Substitutions in a nanobody against a DUF7674 domain

The surface this nanobody covers belongs to a DUF7674 domain-containing protein from Bacteroidota. It is mostly helical, with a mixture of hydrophobic and charged side chains and a short loop at one edge. Every structure and outcome below comes from computer modelling, and none has been verified by experiment.

Target sequence: MNDFEKLDIFISKIVKDKLYEMVPEYSYYENEETGIYFFMNEFTSALIDEIEQSQSNKFIDNSFEFINSLGESHNLEIVNIVKVGVLEILYTSEKLKREKIEELLSEKLKPIFRSFSKYYY

Starting nanobody: EVQLVESGGGLVQPGGSLRLSCAASGRNSRLNIVGWFRQAPGQEREFVALIVVRDGSTDYSDSAKGRFTISRDNAKNTVYLQMNSLKPEDTGVYFCAANIDTKVLLIYWGQGTQVTVSS

The two are predicted to dock like this:
């Protein structure tokens, strides 16, 4: 057994709970326990689709407020969830302009977002 | 700023019961999601149970289902783990962990309370 399997349930519950609290516009329903990275990927995909429609709206605003609040965590696993589950997908999306996304990120998340330039064209 | 204190551990015979408490103190210490974890000597810390304080929903590990019940007392800002039908393999240090309902998502850990199940 490893620590990540045991802690994933607790951390996953905390992150999901925070998402539904901060982003009530997001209505993804799970039938069974979903891994936190898949859950966050689905959320990010929905966010990308909304941004592509070029609407400034409550879902987009609340989503970035949520993303930025996770970046303030001192828990490294939560920061990694944001980095891999959200920021990497935003960075690599062909539908988005990276400069525009960076402007919406907190000062803590901007350097993490920029760091993907080491790995992606 | 926030402190979590576990209590209620002890030595008990197989088949016995214990009730653990996790109390939070400190300014702005309203519990949101509370988990119980345990660690036996030489093993990794493992999940036991969690509760979402605001709505009372719970989740349990396979080893805890049917024997353990997690509950809350919001007036006391305290979460309980009722452990029944205890077995020697339940022996370990039990920790509570929690986030507080604040803008910054922080996880607090208690110091732990020893549970020993032995004849």
């Amino acid at each position: 057994m490893n620590d990540f399997e045991k802690l994933d349930i607790f951390i996953s519950k905390i992150v999901k709970d925070k998402l539904y609290e901060m982003v009530p516009e997001y209505s993804y329903y799970e039938n069974e326990e979903t891994g936190i990275y898949f859950f966050m990927n689905e959320f990010t995909s929905a966010l990308i689709d909304e941004i592509e429609q070029s609407q400034s709206n409550k879902f987009i605003d609340n989503s970035f407020e949520f993303i930025n609040s996770l970046g303030e965590s001192h828990n490294l696993e939560i920061v990694n969830i944001v980095k891999v589950g959200v920021l990497e997908i935003l960075y690599t999306s062909e539908k988005l302009k990276r400069e525009k996304i960076e402007e919406l990120l907190s000062e803590k998340l901007k350097p993490i977002f920029r760091s993907f330039s080491k790995y992606y064209y | 700023e926030v402190q979590l204190v576990e209590s209620g551990g002890g030595l008990v015979q197989p088949g016995g019961s214990l009730r653990l408490s996790c109390a939070a103190s400190g300014r702005n210490s309203r519990l949101n999601i509370v988990g119980w974890f345990r660690q036996a000597p030489g093993q990794e810390r493992e999940f036991v149970a969690l509760i979402v304080v605001r709505d009372g929903s719970t989740d349990y590990s396979d080893s805890a289902k049917g024997r353990f019940t997690i509950s809350r007392d919001n007036a006391k800002n305290t979460v309980y783990l009722q452990m029944n039908s205890l077995k020697p393999e339940d022996t370990g240090v039990y920790f509570c962990a929690a986030n507080i309902d604040t803008k910054v998502l922080l996880i607090y850990w208690g110091q732990g309370t020893q549970v020993t199940v032995s004849s």

Numbering is sequential along each chain and follows no antibody scheme. The target offers hydrophobic Leu7, Phe10 and Ile14, flanked by charged Lys13, Asp17 and Lys18. The binder's CDR1, CDR2 and framework lie along this helical stretch, while CDR3 also reaches the target's Ser73, His74 and Ile78. Each step modifies the current lead, the best design so far, which at first is the starting nanobody.

Step 1. R54H with T102E is predicted to give the binder a tighter hold than the starting design has. In CDR2, Arg54 forms a salt bridge with target Asp17, whereas the shorter His54 hydrogen-bonds to that residue and rests against it. In CDR3, Glu102 keeps the backbone hydrogen bond that Thr102 makes to target Lys18. A close-fitting histidine may suit Asp17, or the new acid may suit the nearby lysine, but the effects cannot be separated. Both substitutions are carried forward.

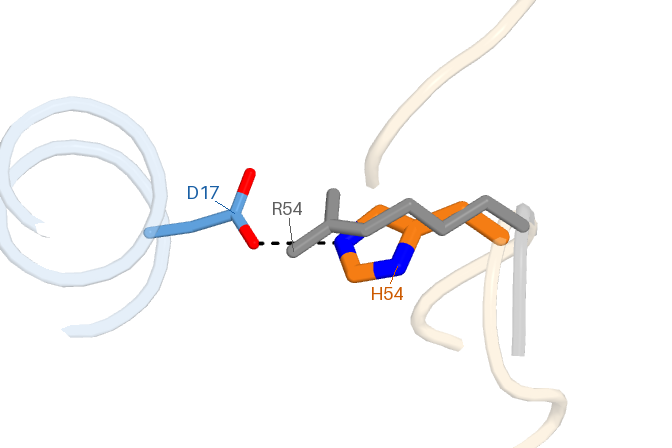
R54H beside target Asp17, with the old side chain in gray, the new one in orange and target residues in blue. Each close-up shows one of several predicted models, with close polar atoms joined by dashes; the text counts only contacts that most of the models share.

Step 2. With I33Y in place, the binder is predicted to fall far short of the current lead. Ile33, in CDR1, nestles among the target's Phe10, Lys13, Ile14 and Asp17. The tyrosine variant cannot be placed reliably on the target, possibly because its large ring does not fit this space. Ile33 stays.

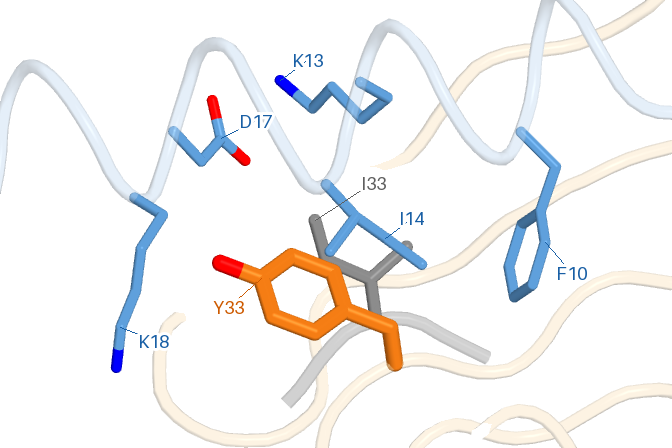
I33Y with target Phe10, Lys13, Ile14, Asp17 and Lys18.

Step 3. I33L with L105V sends predicted binding sharply down. Leu105, in CDR3, lies against target Ile14, Lys18, Leu70 and Ile78, and its backbone hydrogen-bonds to Ser73. Valine has less reach, while leucine changes the shape at binder position 33. The model finds no dependable arrangement for the complex, and this step alone cannot assign the blame. Neither change is kept.

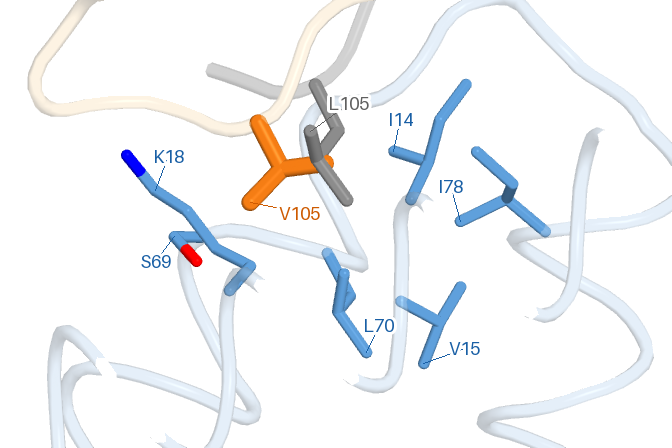
L105V with target Ile14, Val15, Lys18, Leu70 and Ile78.

Step 4. L50P is flagged for a large predicted loss of affinity. Leu50, in CDR2, contacts target Phe10, and with proline the binder's position becomes uncertain. Proline shortens the side chain and removes a backbone NH, so it may disturb the binder's own strand as well as the contact. The lead keeps its leucine.

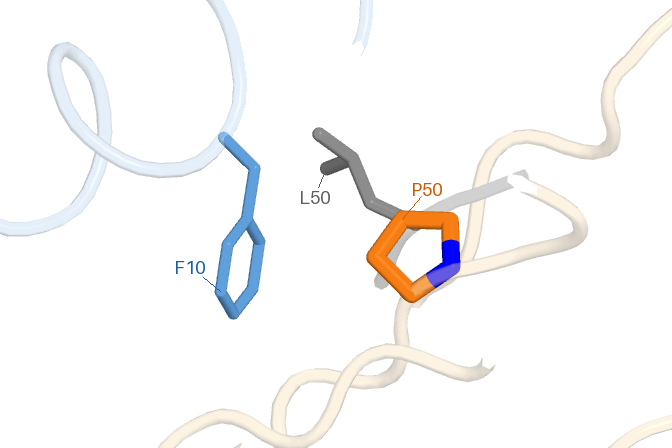
L50P next to target Phe10.

Step 5. I33L alone is expected to lower affinity greatly, and is rejected. The fit of Ile33 against target Phe10, Lys13, Ile14 and Asp17 gives way to an unresolved binding mode. Leucine and isoleucine are isomers, so this site probably depends on shape, particularly isoleucine's branch close to the backbone. I33L could account for the loss in step 3, leaving L105V unjudged.

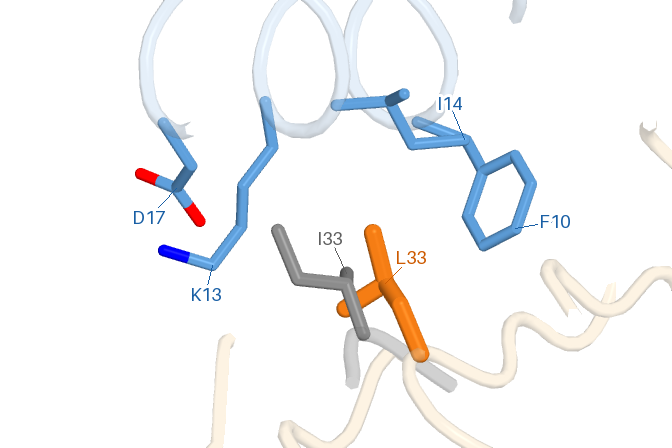
I33L among target Phe10, Lys13, Ile14 and Asp17.

Step 6. The variant carrying H54L and D101E is classed as strongly affinity-lowering in the prediction. Leucine cannot reproduce the hydrogen bond from His54 to target Asp17. In CDR3, Asp101 sits near the like-charged target Glu21, and glutamate retains that charge on a longer arm. Either change could hurt, but the modelled complex is too uncertain to show which. Both are dropped.

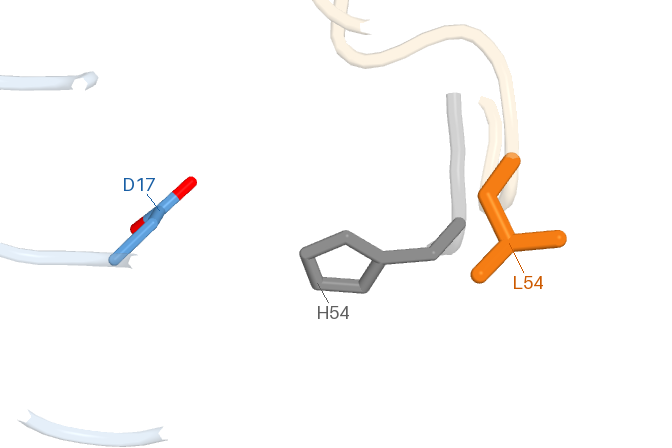
H54L beside target Asp17.

Step 7. A97F with E102Y leaves the predicted hold far looser. Ala97, in CDR3, touches target Phe10, where a second ring may be too bulky. Glu102 bonds to target Lys18 through the backbone, which tyrosine could in principle also do, though without the negative charge. No trustworthy complex emerges to test either idea, and the current lead stands.

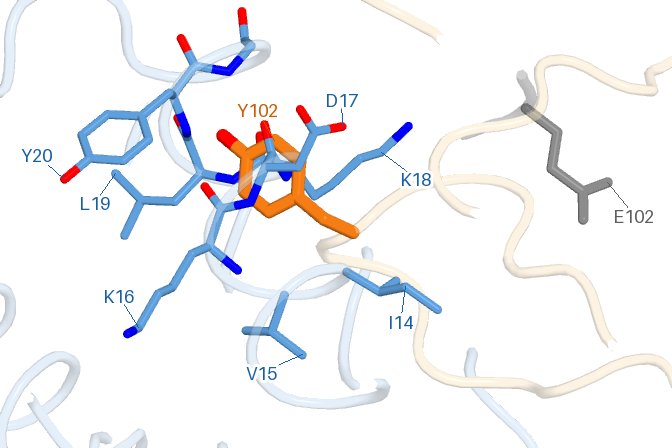
E102Y laid onto the earlier design's pose, near target Asp17, Lys18, Tyr20 and Glu21.

Step 8. With L50F and V52L in CDR2, the binder is predicted to underperform the current lead by a wide margin. Phe50 reaches target Ile9 and Lys13 as well as Phe10, the partner of Leu50. However, Leu52 makes no lasting contact where Val52 touches Lys13, and binder His54 loses its hydrogen bond to Asp17. The larger pair may push the loop out of position, so extra contact at one residue need not help overall. Both are discarded.

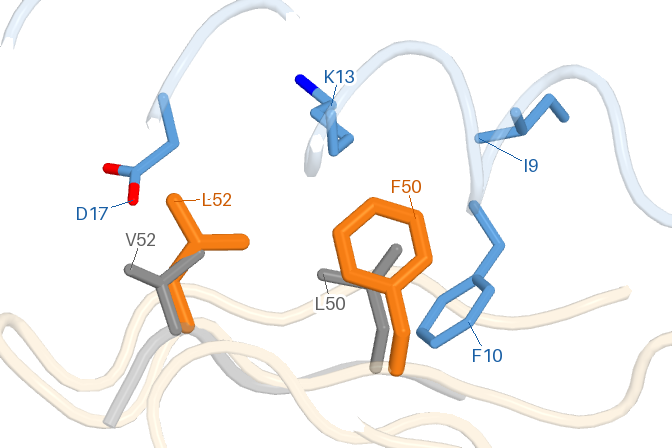
L50F and V52L with target Ile9, Phe10, Lys13 and Asp17.

Step 9. L50M with L105Q brings a steep fall in predicted binding, and the lead is unchanged. Methionine keeps a hydrophobic side chain facing target Phe10, whereas glutamine brings a polar amide to the site Leu105 fills among target Ile14, Leu70 and Ile78. Burying that amide is a plausible cost, although neither change is isolated and the variant's placement is unreliable.

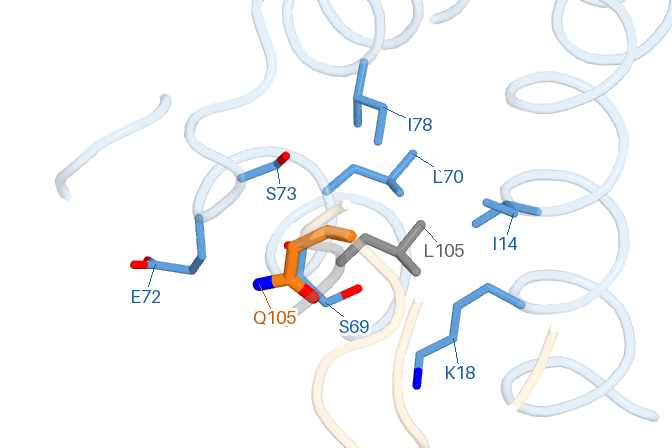
L105Q laid onto the earlier design's pose, near target Ile14, Lys18, Leu70, Ser73 and Ile78.

Step 10. G35Y draws a flag for a major predicted drop in affinity. Gly35, in CDR1, only grazes target Phe10, and the tyrosine variant settles into no convincing complex. What looks like a gap to fill may instead be the room that the target's ring needs. Glycine is retained.

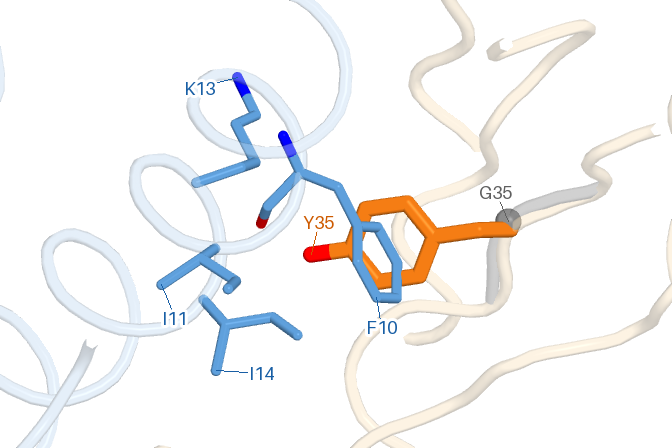
G35Y laid onto the earlier design's pose, near target Phe10, Ile11, Lys13 and Ile14.

Step 11. L105F is expected to weaken affinity severely. Leu105 fits among target Ile14, Lys18, Leu70 and Ile78, but with phenylalanine the model is unsure where the binder sits. Both residues are hydrophobic, so the likelier problem is the size and rigidity of the ring. The substitution is not adopted.

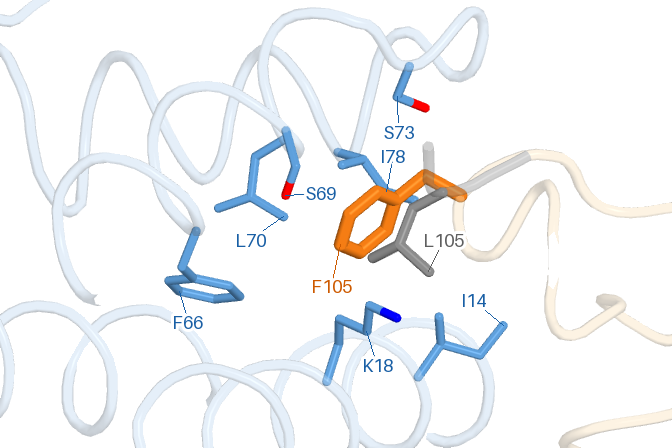
L105F with target Ile14, Lys18, Phe66, Leu70 and Ile78.

Step 12. Variant V104L is predicted to be heavily affinity-lowering and is set aside. Val104, in CDR3, leans on target Glu72, and the leucine variant yields no credible binding mode. That modest contact does not explain so large a loss, though valine's compact, branched shape may help set the loop's conformation.

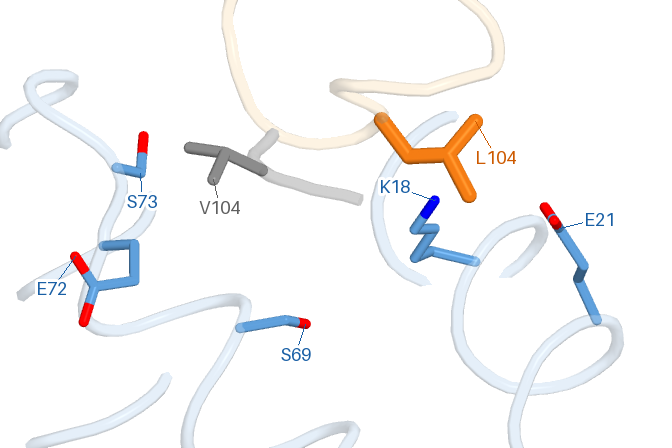
V104L laid onto the earlier design's pose, near target Lys18, Ser69, Glu72 and Ser73.

Step 13. I33D with I107L greatly loosens the predicted hold. Asp33 still touches target Ile14 and Asp17, but gives up Phe10 and Lys13 and puts a negative charge beside that of Asp17. The binder's Asn32 and His54 lose their original hydrogen bonds to Asp17, although His54 gains a backbone bond there and touches Tyr20. In CDR3, Leu107 meets target Phe10 in place of the Ile14 and Ile78 contacts of Ile107. Charge repulsion is a likely contributor, but I107L may share the blame. Neither is kept.

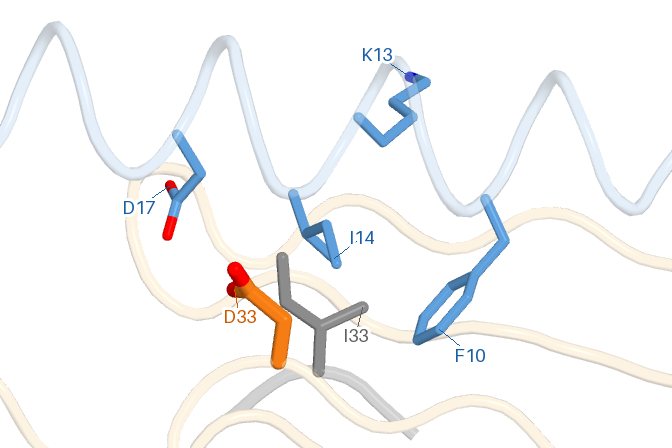
I33D among target Phe10, Lys13, Ile14 and Asp17.

Step 14. With L50M and L105I in place, the binder is predicted to outperform the current lead. Met50 extends from target Phe10 to Ile9 and Lys13. Ile105 preserves the contacts of Leu105, including the backbone bond to Ser73, and adds target Val15. Elsewhere, binder Lys103 gains target Met22 and Glu46 eases away from the like-charged Asp3, while Ile107 loses Ile78. Better hydrophobic fit may explain the gain, though neither substitution can claim it alone. Since L50M also appears in step 9, the comparison favors isoleucine over glutamine at 105. Both changes join the lead.

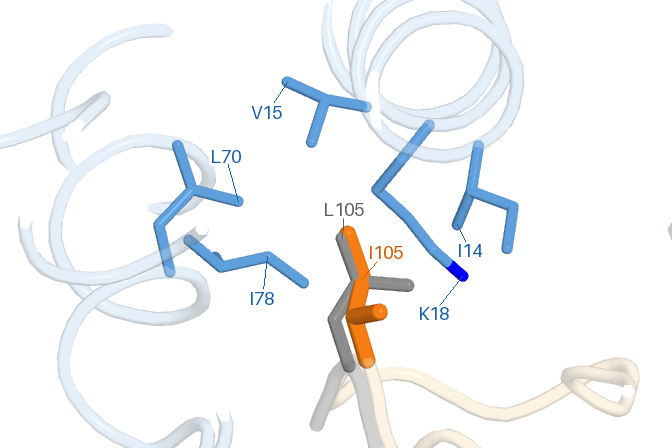
L105I with target Ile14, Val15, Lys18, Leu70 and Ile78.

Step 15. V52E with I107W takes predicted binding far down. In the current lead, Val52 rests on target Lys13 and Ile107 on target Ile11 and Ile14. Glutamate might pair with the lysine but also adds an acid near Asp17, and tryptophan demands much more room than isoleucine. The complex is too poorly defined to distinguish these effects, and both substitutions are abandoned.

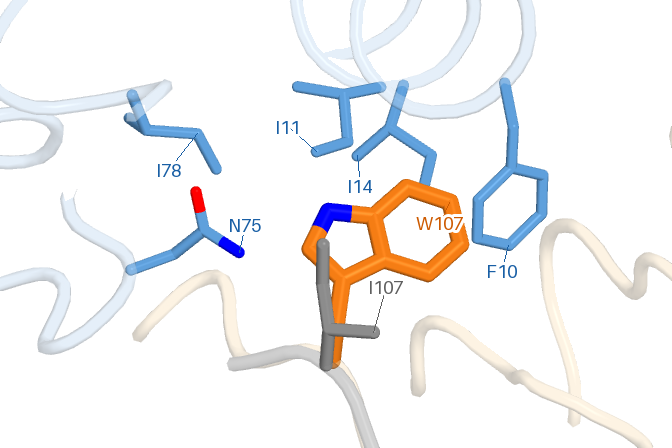
I107W laid onto the earlier design's pose, near target Phe10, Ile11, Ile14, Asn75 and Ile78.

Step 16. L106E is flagged for a predicted gain in affinity. Leu106, in CDR3, only brushes target His74. Glu106 lies against Ser73 and His74 and hydrogen-bonds to both the side chain and the backbone of His74. Binder Val104 also gains Ser73, and Ile107 regains Ile78. This polar target loop appears better served by a hydrogen-bond acceptor than by a hydrophobic side chain. As the only change, L106E earns the credit and is carried forward.

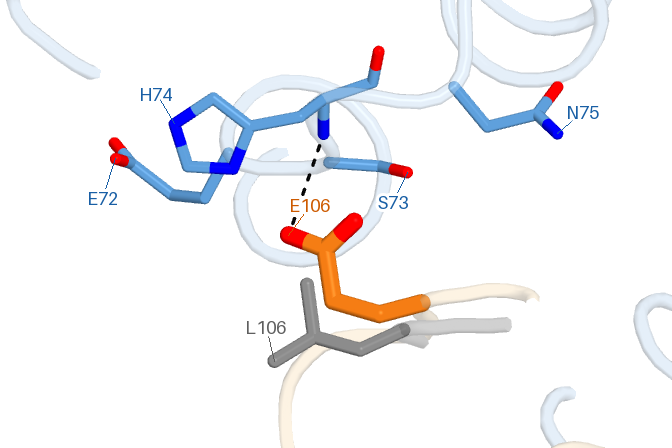
L106E beside target Glu72, Ser73, His74 and Asn75.

Step 17. K103P with I107M is expected to reduce affinity substantially. Pro103 gives up the contact of Lys103 with target Met22 and scarcely reaches Ser69. Met107 lies on target Leu7, Phe10, Ile11 and Ile14, whereas Ile107 in the current lead touches Asn75 and Ile78. Binder Ile105 shifts from Ile14 toward Phe66 and Ser69, and Val104 leaves Glu72 and Ser73. CDR3 seems to be displaced, and a new bond from Glu106 to Ser73 does not compensate. The pair is rejected.

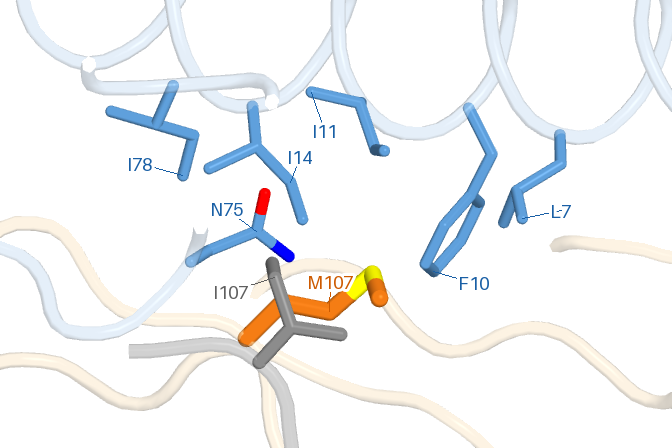
I107M with target Leu7, Phe10, Ile11, Ile14, Asn75 and Ile78.

Step 18. The variant with H54I and V104K is rated strongly affinity-lowering by the model. Ile54 has no stable partner where His54 bonds to target Asp17. Lys104 leaves the contacts of Val104 with target Glu72 and Ser73 and only skims Lys18, so no salt bridge to Glu72 appears. Binder Ile105 again slides toward Phe66 and Ser69, losing Ile14 and Val15. Both the missing hydrogen bond and the shifted loop may contribute, and the lead stays as it is.

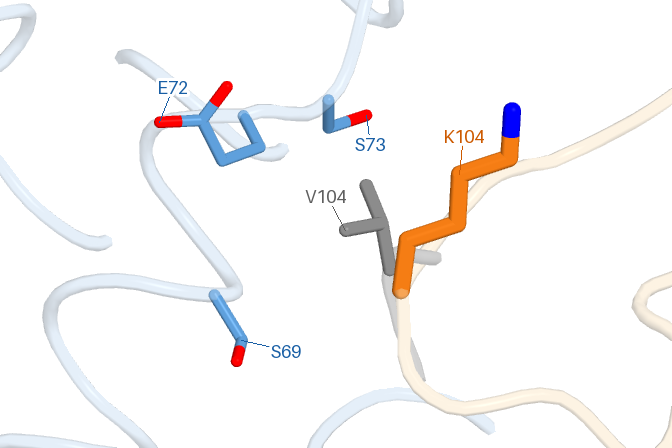
V104K near target Ser69, Glu72 and Ser73.

Step 19. I33L with A97P leaves a much looser predicted hold. Leu33 keeps target Phe10, Lys13 and Ile14 but loses Asp17, and the binder's Asn32 and His54 both lose their hydrogen bonds to that aspartate. Pro97 has only a faint contact with Phe10, on which Ala97 rests. The result agrees with the cost of I33L in step 5, so the proline's own effect remains unknown. Neither change is retained.

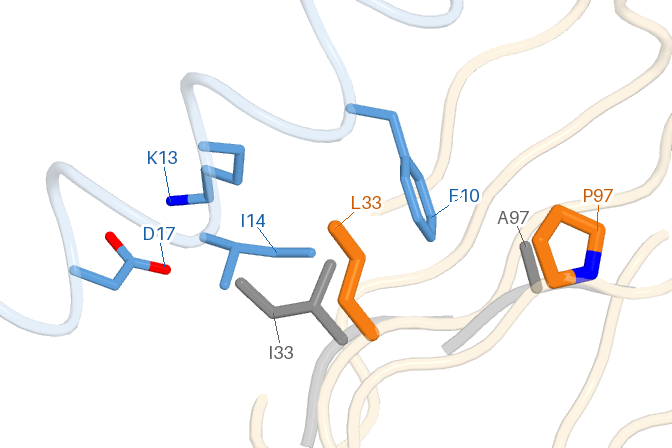
I33L and A97P with target Phe10, Lys13, Ile14 and Asp17.

The best design overall is the one from step 16, carrying L50M, R54H, T102E, L105I and L106E. Its interface is modelled with confidence, and it is predicted to bind far better than the starting nanobody.

Final nanobody: EVQLVESGGGLVQPGGSLRLSCAASGRNSRLNIVGWFRQAPGQEREFVAMIVVHDGSTDYSDSAKGRFTISRDNAKNTVYLQMNSLKPEDTGVYFCAANIDEKVIEIYWGQGTQVTVSS

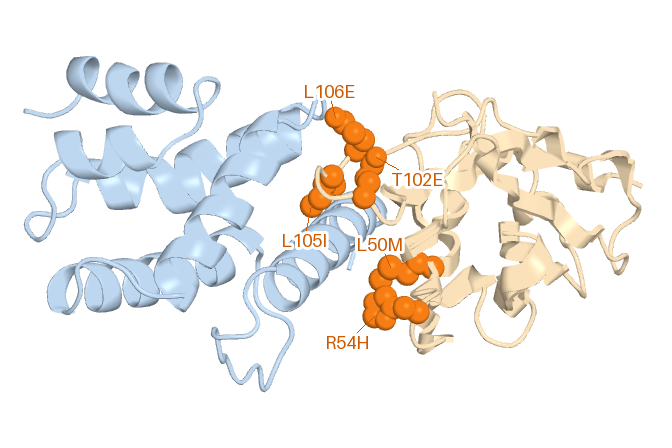
The whole final complex, with the target in pale blue, the binder in pale orange and side chains that differ from the start as orange spheres.

The predictions favor closely fitted hydrophobic side chains over the target's Phe10 and Ile14. On the binder, that means isoleucine at 33, where even leucine is costly, and small residues at 35 and probably 97. Phe37 and Trp109 cover target Leu7, although neither is varied here. Met50 and Ile105 are favored as a pair, the first on target Phe10 and the second in the site formed by Ile14, Val15, Lys18, Leu70 and Ile78.

Around this core, the predictions favor polar partners. The binder's Asn32 and His54 hydrogen-bond to target Asp17, and the backbones of Glu102 and Ile105 bond to Lys18 and Ser73. Glutamate at 106, engaging target His74, is the one gain traced to a single substitution.

The models argue against aromatic rings at binder positions 33, 35 and 105, proline at 50, glutamine at 105 and leucine in place of Val104. Evidence from paired substitutions also cautions against an acid at 33, an aliphatic residue at 54 and replacing Val52 or Ile107. Added contacts appear to help only while the bonds to Asp17 and the seating of CDR3 are preserved.